Substitutions in a minibinder against a MazF family transcriptional regulator

The binder covers a surface of the target built around an exposed strand and the proline-rich loop that leads into it, with aromatic and charged side chains on the flanks. The target is a MazF family transcriptional regulator from Actinomycetes, and the binder is an 80-residue miniprotein. All structures and effects on binding described here come from computation, and none has been measured.

Target sequence: MRRGEVWWADFGERRPVVLLSEGANAEFRAMQIVDPVTIDITDFGLEVTVGAAEGLPLEGVVRVAFPRPGFTPCTWLATVTEQDVIERAGVLSGAKLSEIEEALRLGGIATEPEFQRRSR

Starting binder sequence: QIFNIGGLLVILEKQKDGSYLLSLKPANEENTTPEQYKKFSEENRDEIIELFKKHGVDVQIFIYDDGSVQMIAELRPKRR

Backbone model:
Amino acid sequence: MRRGEVWWADFGERRPVVLLSEGANAEFRAMQIVDPVTIDITDFGLEVTVGAAEGLPLEGVVRVAFPRPGFTPCTWLATVTEQDVIERAGVLSGAKLSEIEEALRLGGIATEPEFQRRSR
Amino acid sequence: QIFNIGGLLVILEKQKDGSYLLSLKPANEENTTPEQYKKFSEENRDEIIELFKKHGVDVQIFIYDDGSVQMIAELRPKRR
């Protein structure tokens, strides 16, 4: 498992995730790939499309919510290990991974262990 | 599902992919300032977190001085 890989993982249901960290202590920060929302979240978040163009056997988005007043959608994160994953779906290009990382930066979301982020 | 907690609507809508759309908004959008939204979020944070936990979703709620709020949901792997 490495940063930028897409894996199917077991959350009670089989769900696809993108690995976002280098796997310190065998734990990987990840985001679930989800269906795009049907509501207009312009100004409140960003959805980064991933799918067949990246060689994946799936289609979806990685969604990042921004800190905003008056409406607060949610960002979905996970921490996964090798025992949590089922099979690899593929690997994102450096360019696509950079898109996701920029969205996370805009949302103020760290891809490192959260206690390090909290200490700032 | 939509819950009214302390002047906030807490929205938990299951999506087609089995994930949830989770959101907060003021119950009275026209008359809720950013400062009131902040106050409502601070006063009800624990109750909102507990509501999501009862639905199997762990959330962290971050509240900023300018009245911005951010929610981060932690999806937990199934382990046996």

Each candidate is made from, and compared with, the best design so far, called the parent sequence.

When Q70F and P77I are introduced into the starting design, predicted binding declines. In the parent, binder Gln70, on the fifth strand, hydrogen-bonds to the backbone of target Ala65 and Gly107, while binder Pro77, in the terminal loop, rests against target Phe11 and Asp84. Phenylalanine cannot make those side-chain hydrogen bonds, but the variant's placement is too uncertain to assign contacts or to blame either change. Neither is kept.

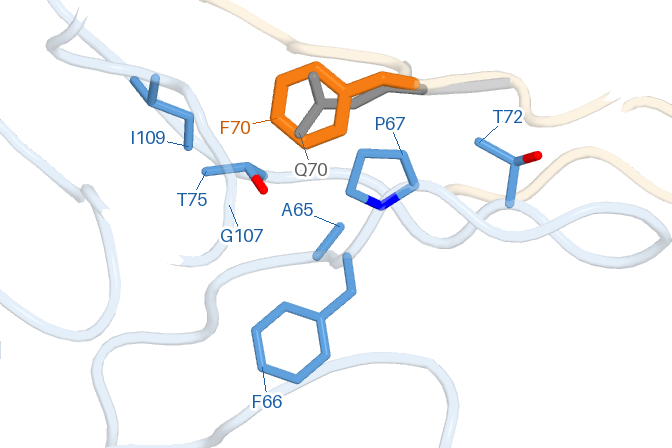
Close-up of Q70F near target Ala65, Pro67 and Gly107, with the old side chain gray, the new one orange and target residues blue. Each close-up shows one of several predicted models, with close polar atoms joined by dashes; a bond that most other predictions lack is treated as absent in the text.

The L22F variant is predicted to bind about as tightly as the parent sequence. On the binder's third strand, both leucine and phenylalanine form a backbone hydrogen bond with target Cys74 and lie against Cys74 and Trp76. Binder Gly18 loses a backbone bond to target Arg15. The ring appears to fit without adding anything, and Leu22 stays.

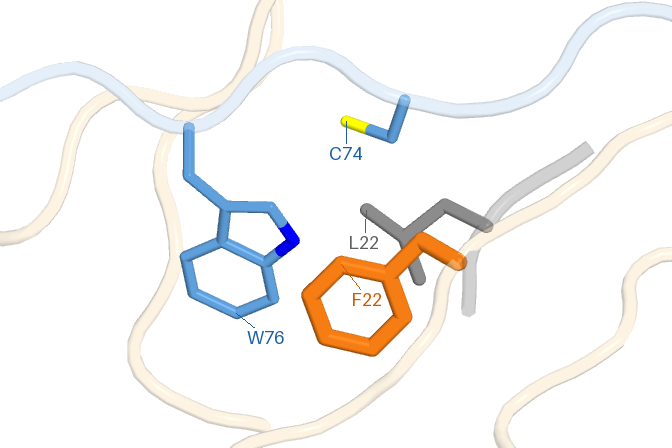
Close-up of L22F with target Cys74 and Trp76.

The binder bearing F62W performs like the parent sequence in the predictions. Phe62, on the binder's fourth strand, has no persistent target contact, and tryptophan only grazes target Gln116. The position seems too peripheral for extra bulk to matter, and the parent is retained.

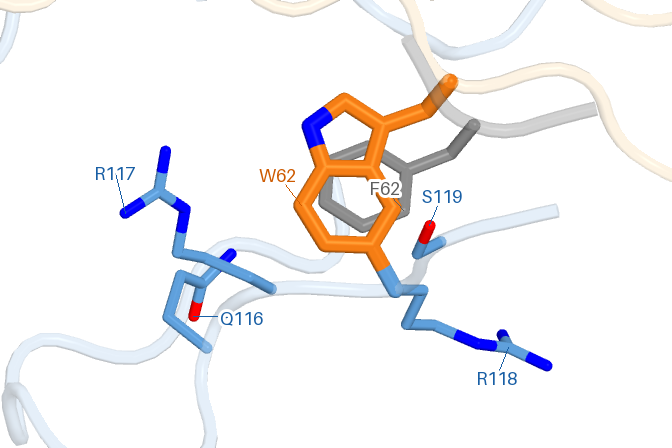
Close-up of F62W with target Gln116 through Ser119.

With P34K and E74A together, computed binding declines. Position 34, in the binder's first helix, contacts target Pro69 as either proline or lysine. On the fifth strand, Glu74 forms a salt bridge with target Arg29, whereas alanine merely brushes target Leu77. Binder Ser19 gains contact with target Trp76, but binder Val69 and Met71 lose packing against target Thr72 and Cys74. The missing charge pair is a plausible but unisolated cause, and both substitutions are dropped.

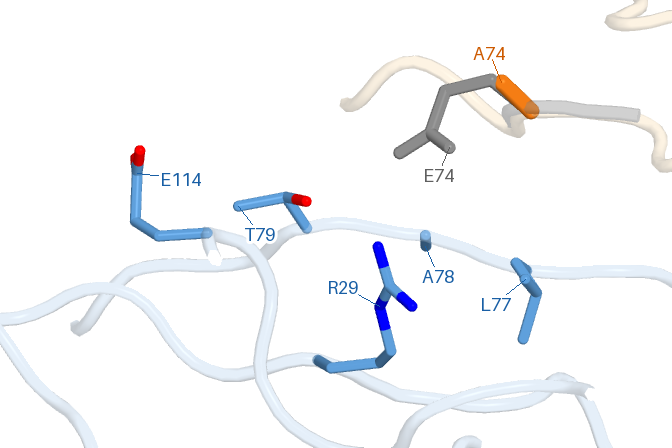
Close-up of E74A with target Arg29, Leu77 and Thr79.

The variant carrying D17N and M71L is predicted to bind more tightly than the parent sequence. Binder Asp17, in a loop, hydrogen-bonds to the backbone of target Asp35 but brings two negative charges close together. Neutral asparagine rests against Asp35 instead. On the fifth strand, Leu71 preserves methionine's contact with target Cys74 and its backbone bond with Thr75, and binder Ser68 gains a bond to the backbone of target Pro67. Relief of repulsion may explain the gain, although the changes are not separated here. Both are carried forward.

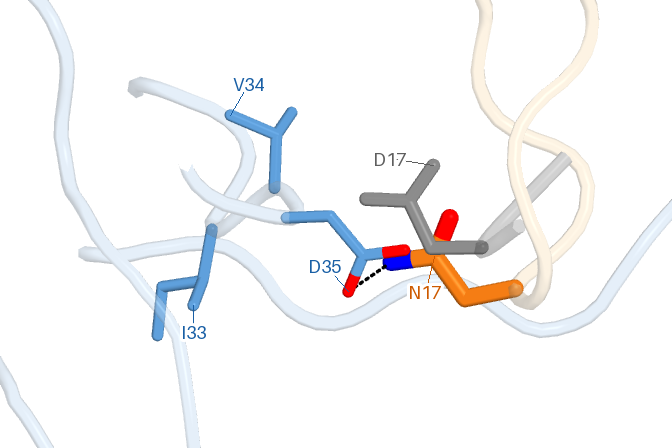
Close-up of D17N with target Ile33, Val34 and Asp35.

The binder bearing F62Y is expected to perform like the parent sequence. Neither ring at position 62 holds a lasting target contact, so the added hydroxyl apparently finds no partner. Phe62 stays.

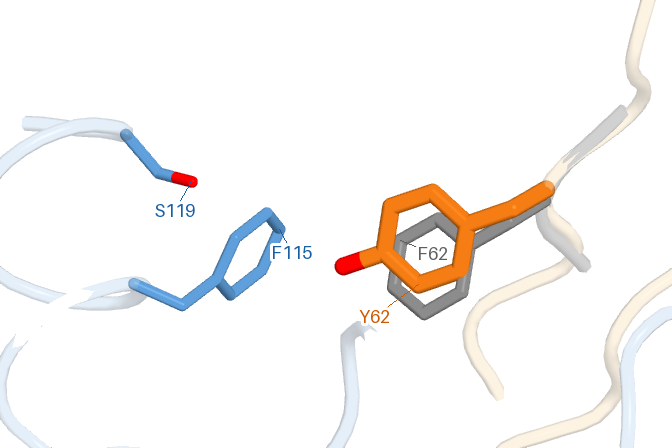
Close-up of F62Y with target Phe115 and Ser119.

When L22I and V69R are introduced, predicted binding declines. Ile22 reproduces leucine's contacts. Arg69, on the fifth strand, keeps the backbone bond with target Arg68 and gains one to the backbone of Gly70, but gives up valine's packing and hydrogen bond with Thr72. Binder Tyr37 also switches its bond from Thr72 to Gly70, and binder Pro34 and Ser68 lose contacts with the same target loop. A long, charged side chain may disturb this region, although Ile22 could contribute. The pair is discarded.

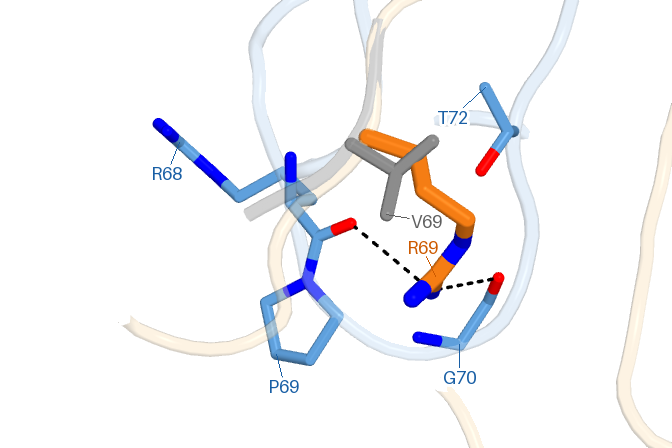
Close-up of V69R with target Arg68, Pro69, Gly70 and Thr72.

The P77L variant is predicted to bind less tightly than the parent sequence. Leucine still reaches target Phe11 and Asp84, but neighboring binder Lys78 loses both its backbone bond and its packing with target Asp10. Proline restricts the backbone and may thereby hold the next residue in place. Pro77 is retained.

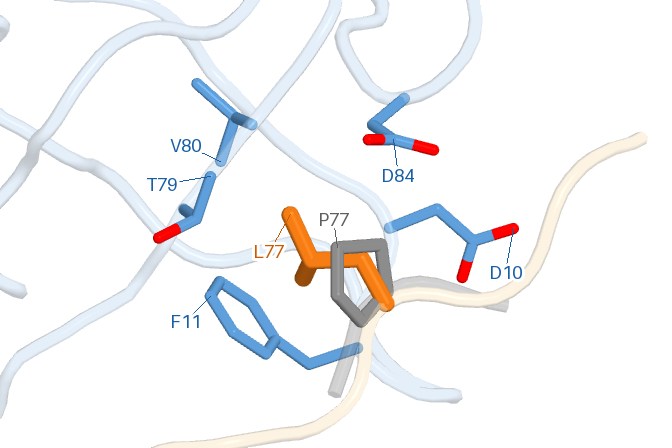
Close-up of P77L with target Asp10, Phe11 and Asp84.

The binder bearing P77I and K78R underperforms the parent sequence by a wide computed margin. Ile77 touches target Asp84 but no longer Phe11. Arg78 lies against target Phe11 and Gly12, without lysine's contacts to Asp10. Replacing the proline again coincides with loss of the Asp10 backbone bond, though the arginine's share of the decline is unknown. Neither change is kept.

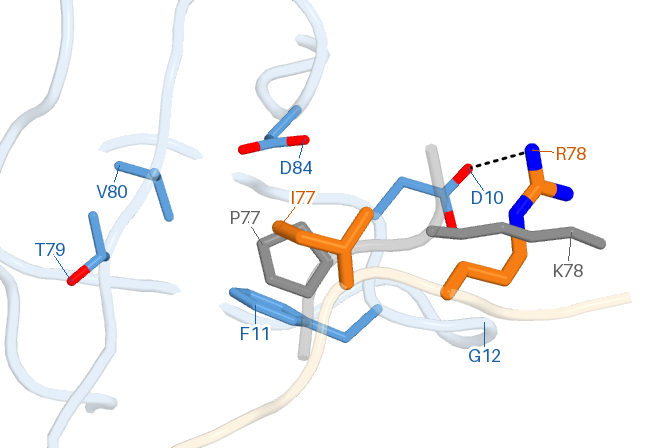
Close-up of P77I and K78R with target Asp10, Phe11, Gly12 and Asp84.

Introducing L71W lowers predicted binding. Tryptophan sits against target Thr72, abandoning leucine's contact with Cys74 and the backbone bond with Thr75. Binder Val69 loses its own hold on Thr72. The rigid indole is probably too large to let the strands pair closely here, and Leu71 remains.

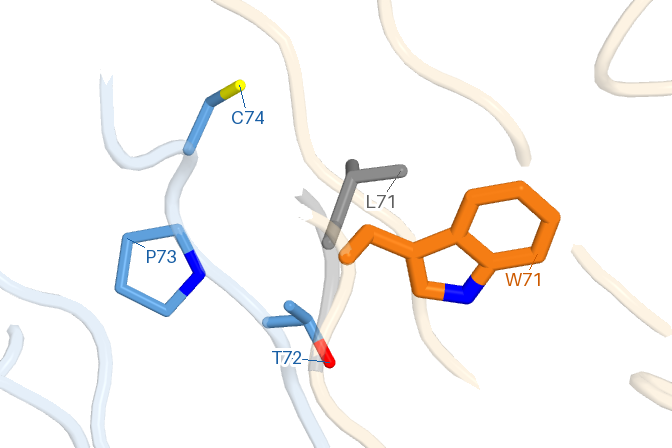
Close-up of L71W with target Thr72, Pro73 and Cys74.

The variant with P26M and S68A is modelled as binding more tightly than the parent sequence. Met26, on the third strand, keeps proline's contact with target Gly70 and adds a backbone hydrogen bond to it, perhaps because methionine has the amide hydrogen that proline lacks. Ala68, on the fifth strand, loses serine's bond to target Pro67 but still lies against Pro67 and Arg68. At target Thr72, binder Leu24 gains packing and Leu71 a backbone bond, while Tyr37 loses a hydrogen bond. The credit cannot be divided, and both substitutions enter the parent sequence.

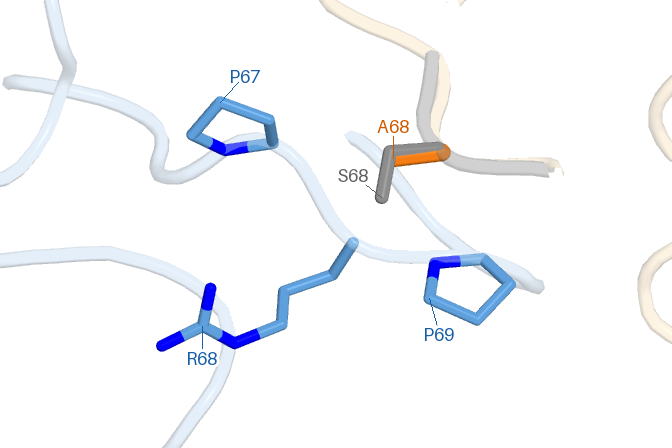
Close-up of S68A with target Pro67, Arg68 and Pro69.

The binder bearing D65E performs like the parent sequence in the calculations. Either acid at this binder loop position only skims target Arg120, so the longer side chain gains no salt bridge. Asp65 stays.

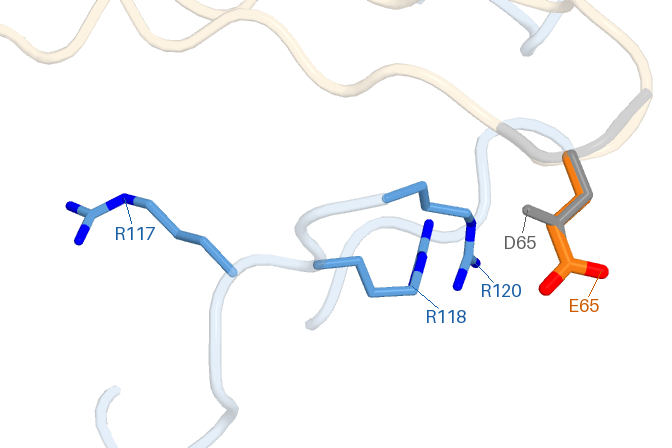
Close-up of D65E with target Arg117, Arg118 and Arg120.

When L24K and E74D are introduced, predicted binding falls sharply. Leu24, on the third strand, has a backbone bond and packing with target Thr72, whereas lysine makes only glancing contact with Phe71 and Thr72. Asp74 keeps its negative charge but loses the salt bridge to target Arg29, perhaps because it is one carbon shorter. Backbone bonds from binder Gly18 to target Arg15 and from binder Met26 to target Gly70 also disappear. Either substitution could be responsible, and both are rejected.

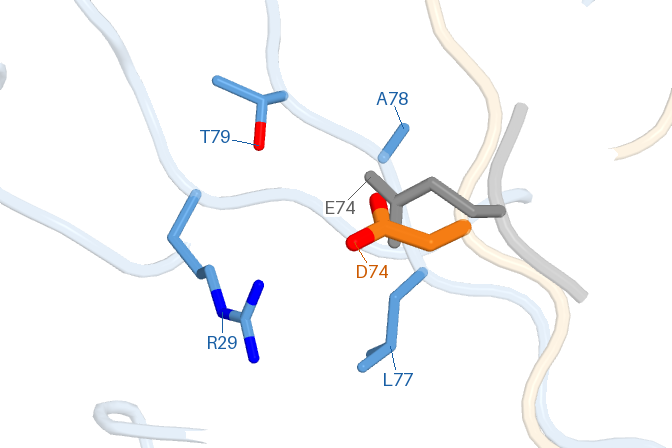
Close-up of E74D with target Arg29, Leu77, Ala78 and Thr79.

The Y37T variant is expected to bind less tightly than the parent sequence. Tyr37 extends from the binder's helix to cover target Pro69 and Gly70. Threonine makes no stable contact, and binder Pro34 also parts from Pro69. The helix seems to need a large side chain to reach this loop, so tyrosine is kept.

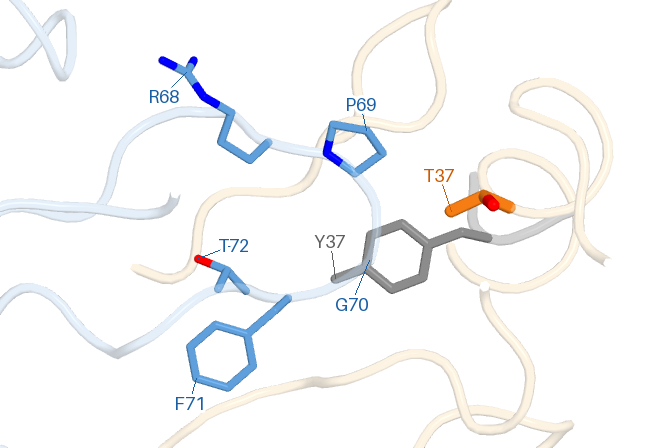
Close-up of Y37T with target Pro69, Gly70 and Thr72.

The binder bearing L22P outperforms the parent sequence in the predictions. Proline still touches target Cys74 and Trp76 but, lacking an amide hydrogen, forgoes the backbone bond with Cys74. Binder Gly18, Tyr20 and Ser23 lose contacts with target Arg15, Trp76 and Phe71, respectively. In exchange, binder Ile11 meets target Ile39, and binder Glu13 meets Val37 and bonds to the backbone of Thr38. Proline may reshape the strand so that its neighbor can engage this additional patch. L22P is carried forward.

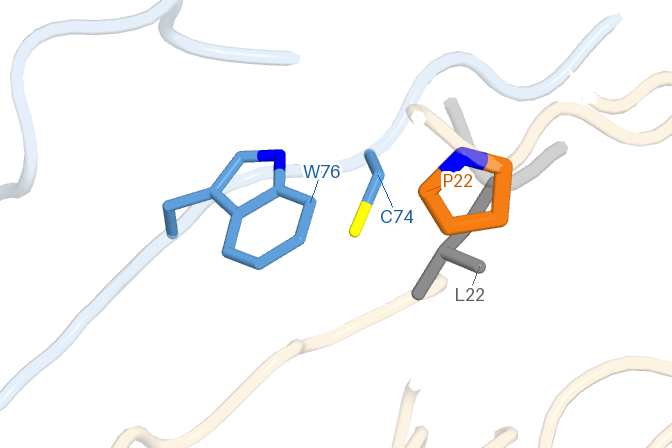
Close-up of L22P with target Cys74 and Trp76.

When L71M restores the original methionine, computed binding improves. Met71 keeps the contact with target Cys74 and the backbone bond with Thr75 but not leucine's packing against Thr72. Binder Val69 now contacts Thr72 and forms a backbone bond with target Arg68. The unbranched side chain may leave its neighbor more room. This suggests that D17N drove the earlier paired gain, although the background has since changed. Met71 joins the parent sequence.

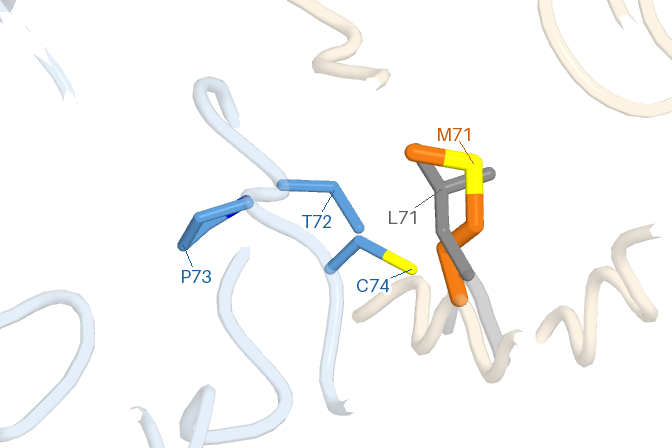
Close-up of L71M with target Thr72, Pro73 and Cys74.

The P77L variant of this newer parent is predicted to bind less tightly. Leucine now holds no consistent target contact, where proline touches Phe11 and Asp84. Binder Lys78 again loses its backbone bond with target Asp10, binder Leu75 leaves target Trp76, and binder Val69 loses its bond with target Arg68. This supports a role for proline in positioning the terminal loop, and it is retained.

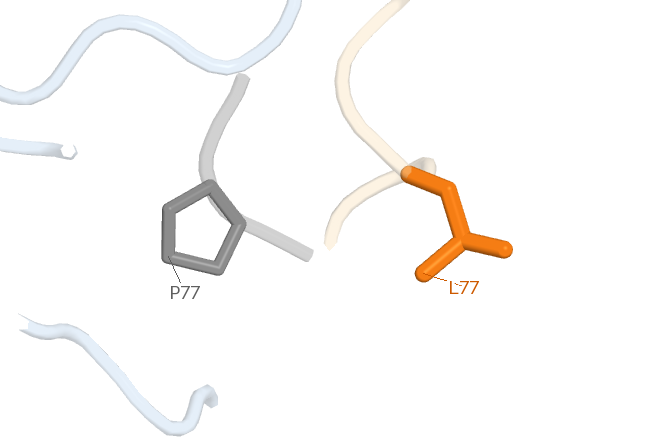
Close-up of P77L with the old binder laid onto the new pose, where no target residue is near enough to be drawn.

The binder bearing P22L is predicted to underperform the parent sequence by a large margin. Leucine recovers the backbone bond with target Cys74, binder Lys14 gains a salt bridge with target Glu13, and binder Asn17 gains contacts with target Asp35. However, binder Glu13 loses its hydrogen bonds to target Thr38, and binder Gln15 loses its bond to the backbone of Asp35. The reversal suggests that proline's value lies in these second-strand contacts, and Pro22 stays.

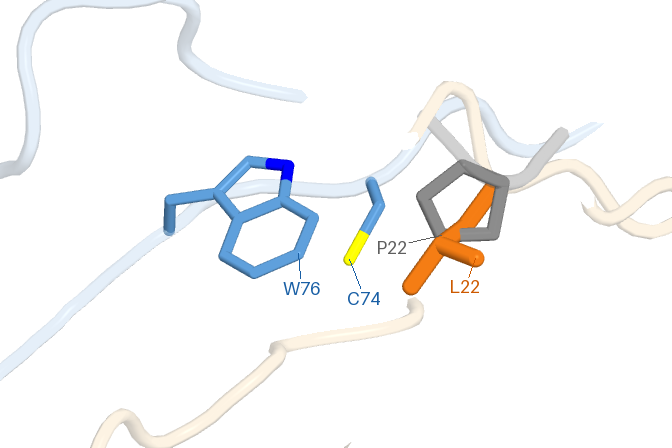
Close-up of P22L with target Cys74 and Trp76.

The best design overall carries D17N, L22P, P26M and S68A, with methionine back at position 71. Its interface is modelled with confidence, and it is predicted to bind far better than the starting design.

Final binder sequence: QIFNIGGLLVILEKQKNGSYLPSLKMANEENTTPEQYKKFSEENRDEIIELFKKHGVDVQIFIYDDGAVQMIAELRPKRR

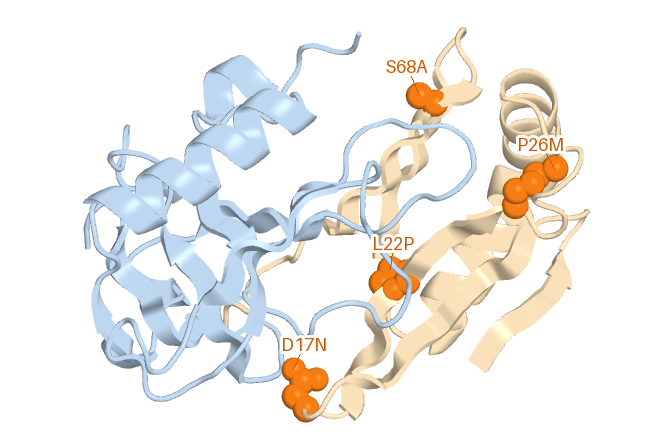
The whole final complex, with the target pale blue, the binder pale orange and side chains that differ from the start shown as orange spheres.

The predictions favor a binder that follows the target's loop and strand with backbone hydrogen bonds, made by binder Val69, Met71, Ala73 and Leu75 to target Arg68, Thr75 and Leu77, and by binder Leu24 and Met26 to target Thr72 and Gly70. Position 71 does best with a slender hydrophobic side chain, position 37 with a large aromatic one over target Pro69, and positions 22 and 77 with proline. Proline at 22 accompanies polar contacts from binder Glu13 and Gln15 to target Thr38 and Asp35, and proline at 77 accompanies the bond from binder Lys78 to target Asp10.

Paired substitutions more tentatively favor a neutral residue at 17, glutamine at 70, uncharged aliphatic residues at 24 and 69, and a glutamate at 74 long enough to reach target Arg29. The changes tried at 62 and 65 make little predicted difference. The predictions argue against a bulky ring at 71, a short side chain at 37, an acid beside target Asp35, and replacing either the proline at 22 or the one at 77.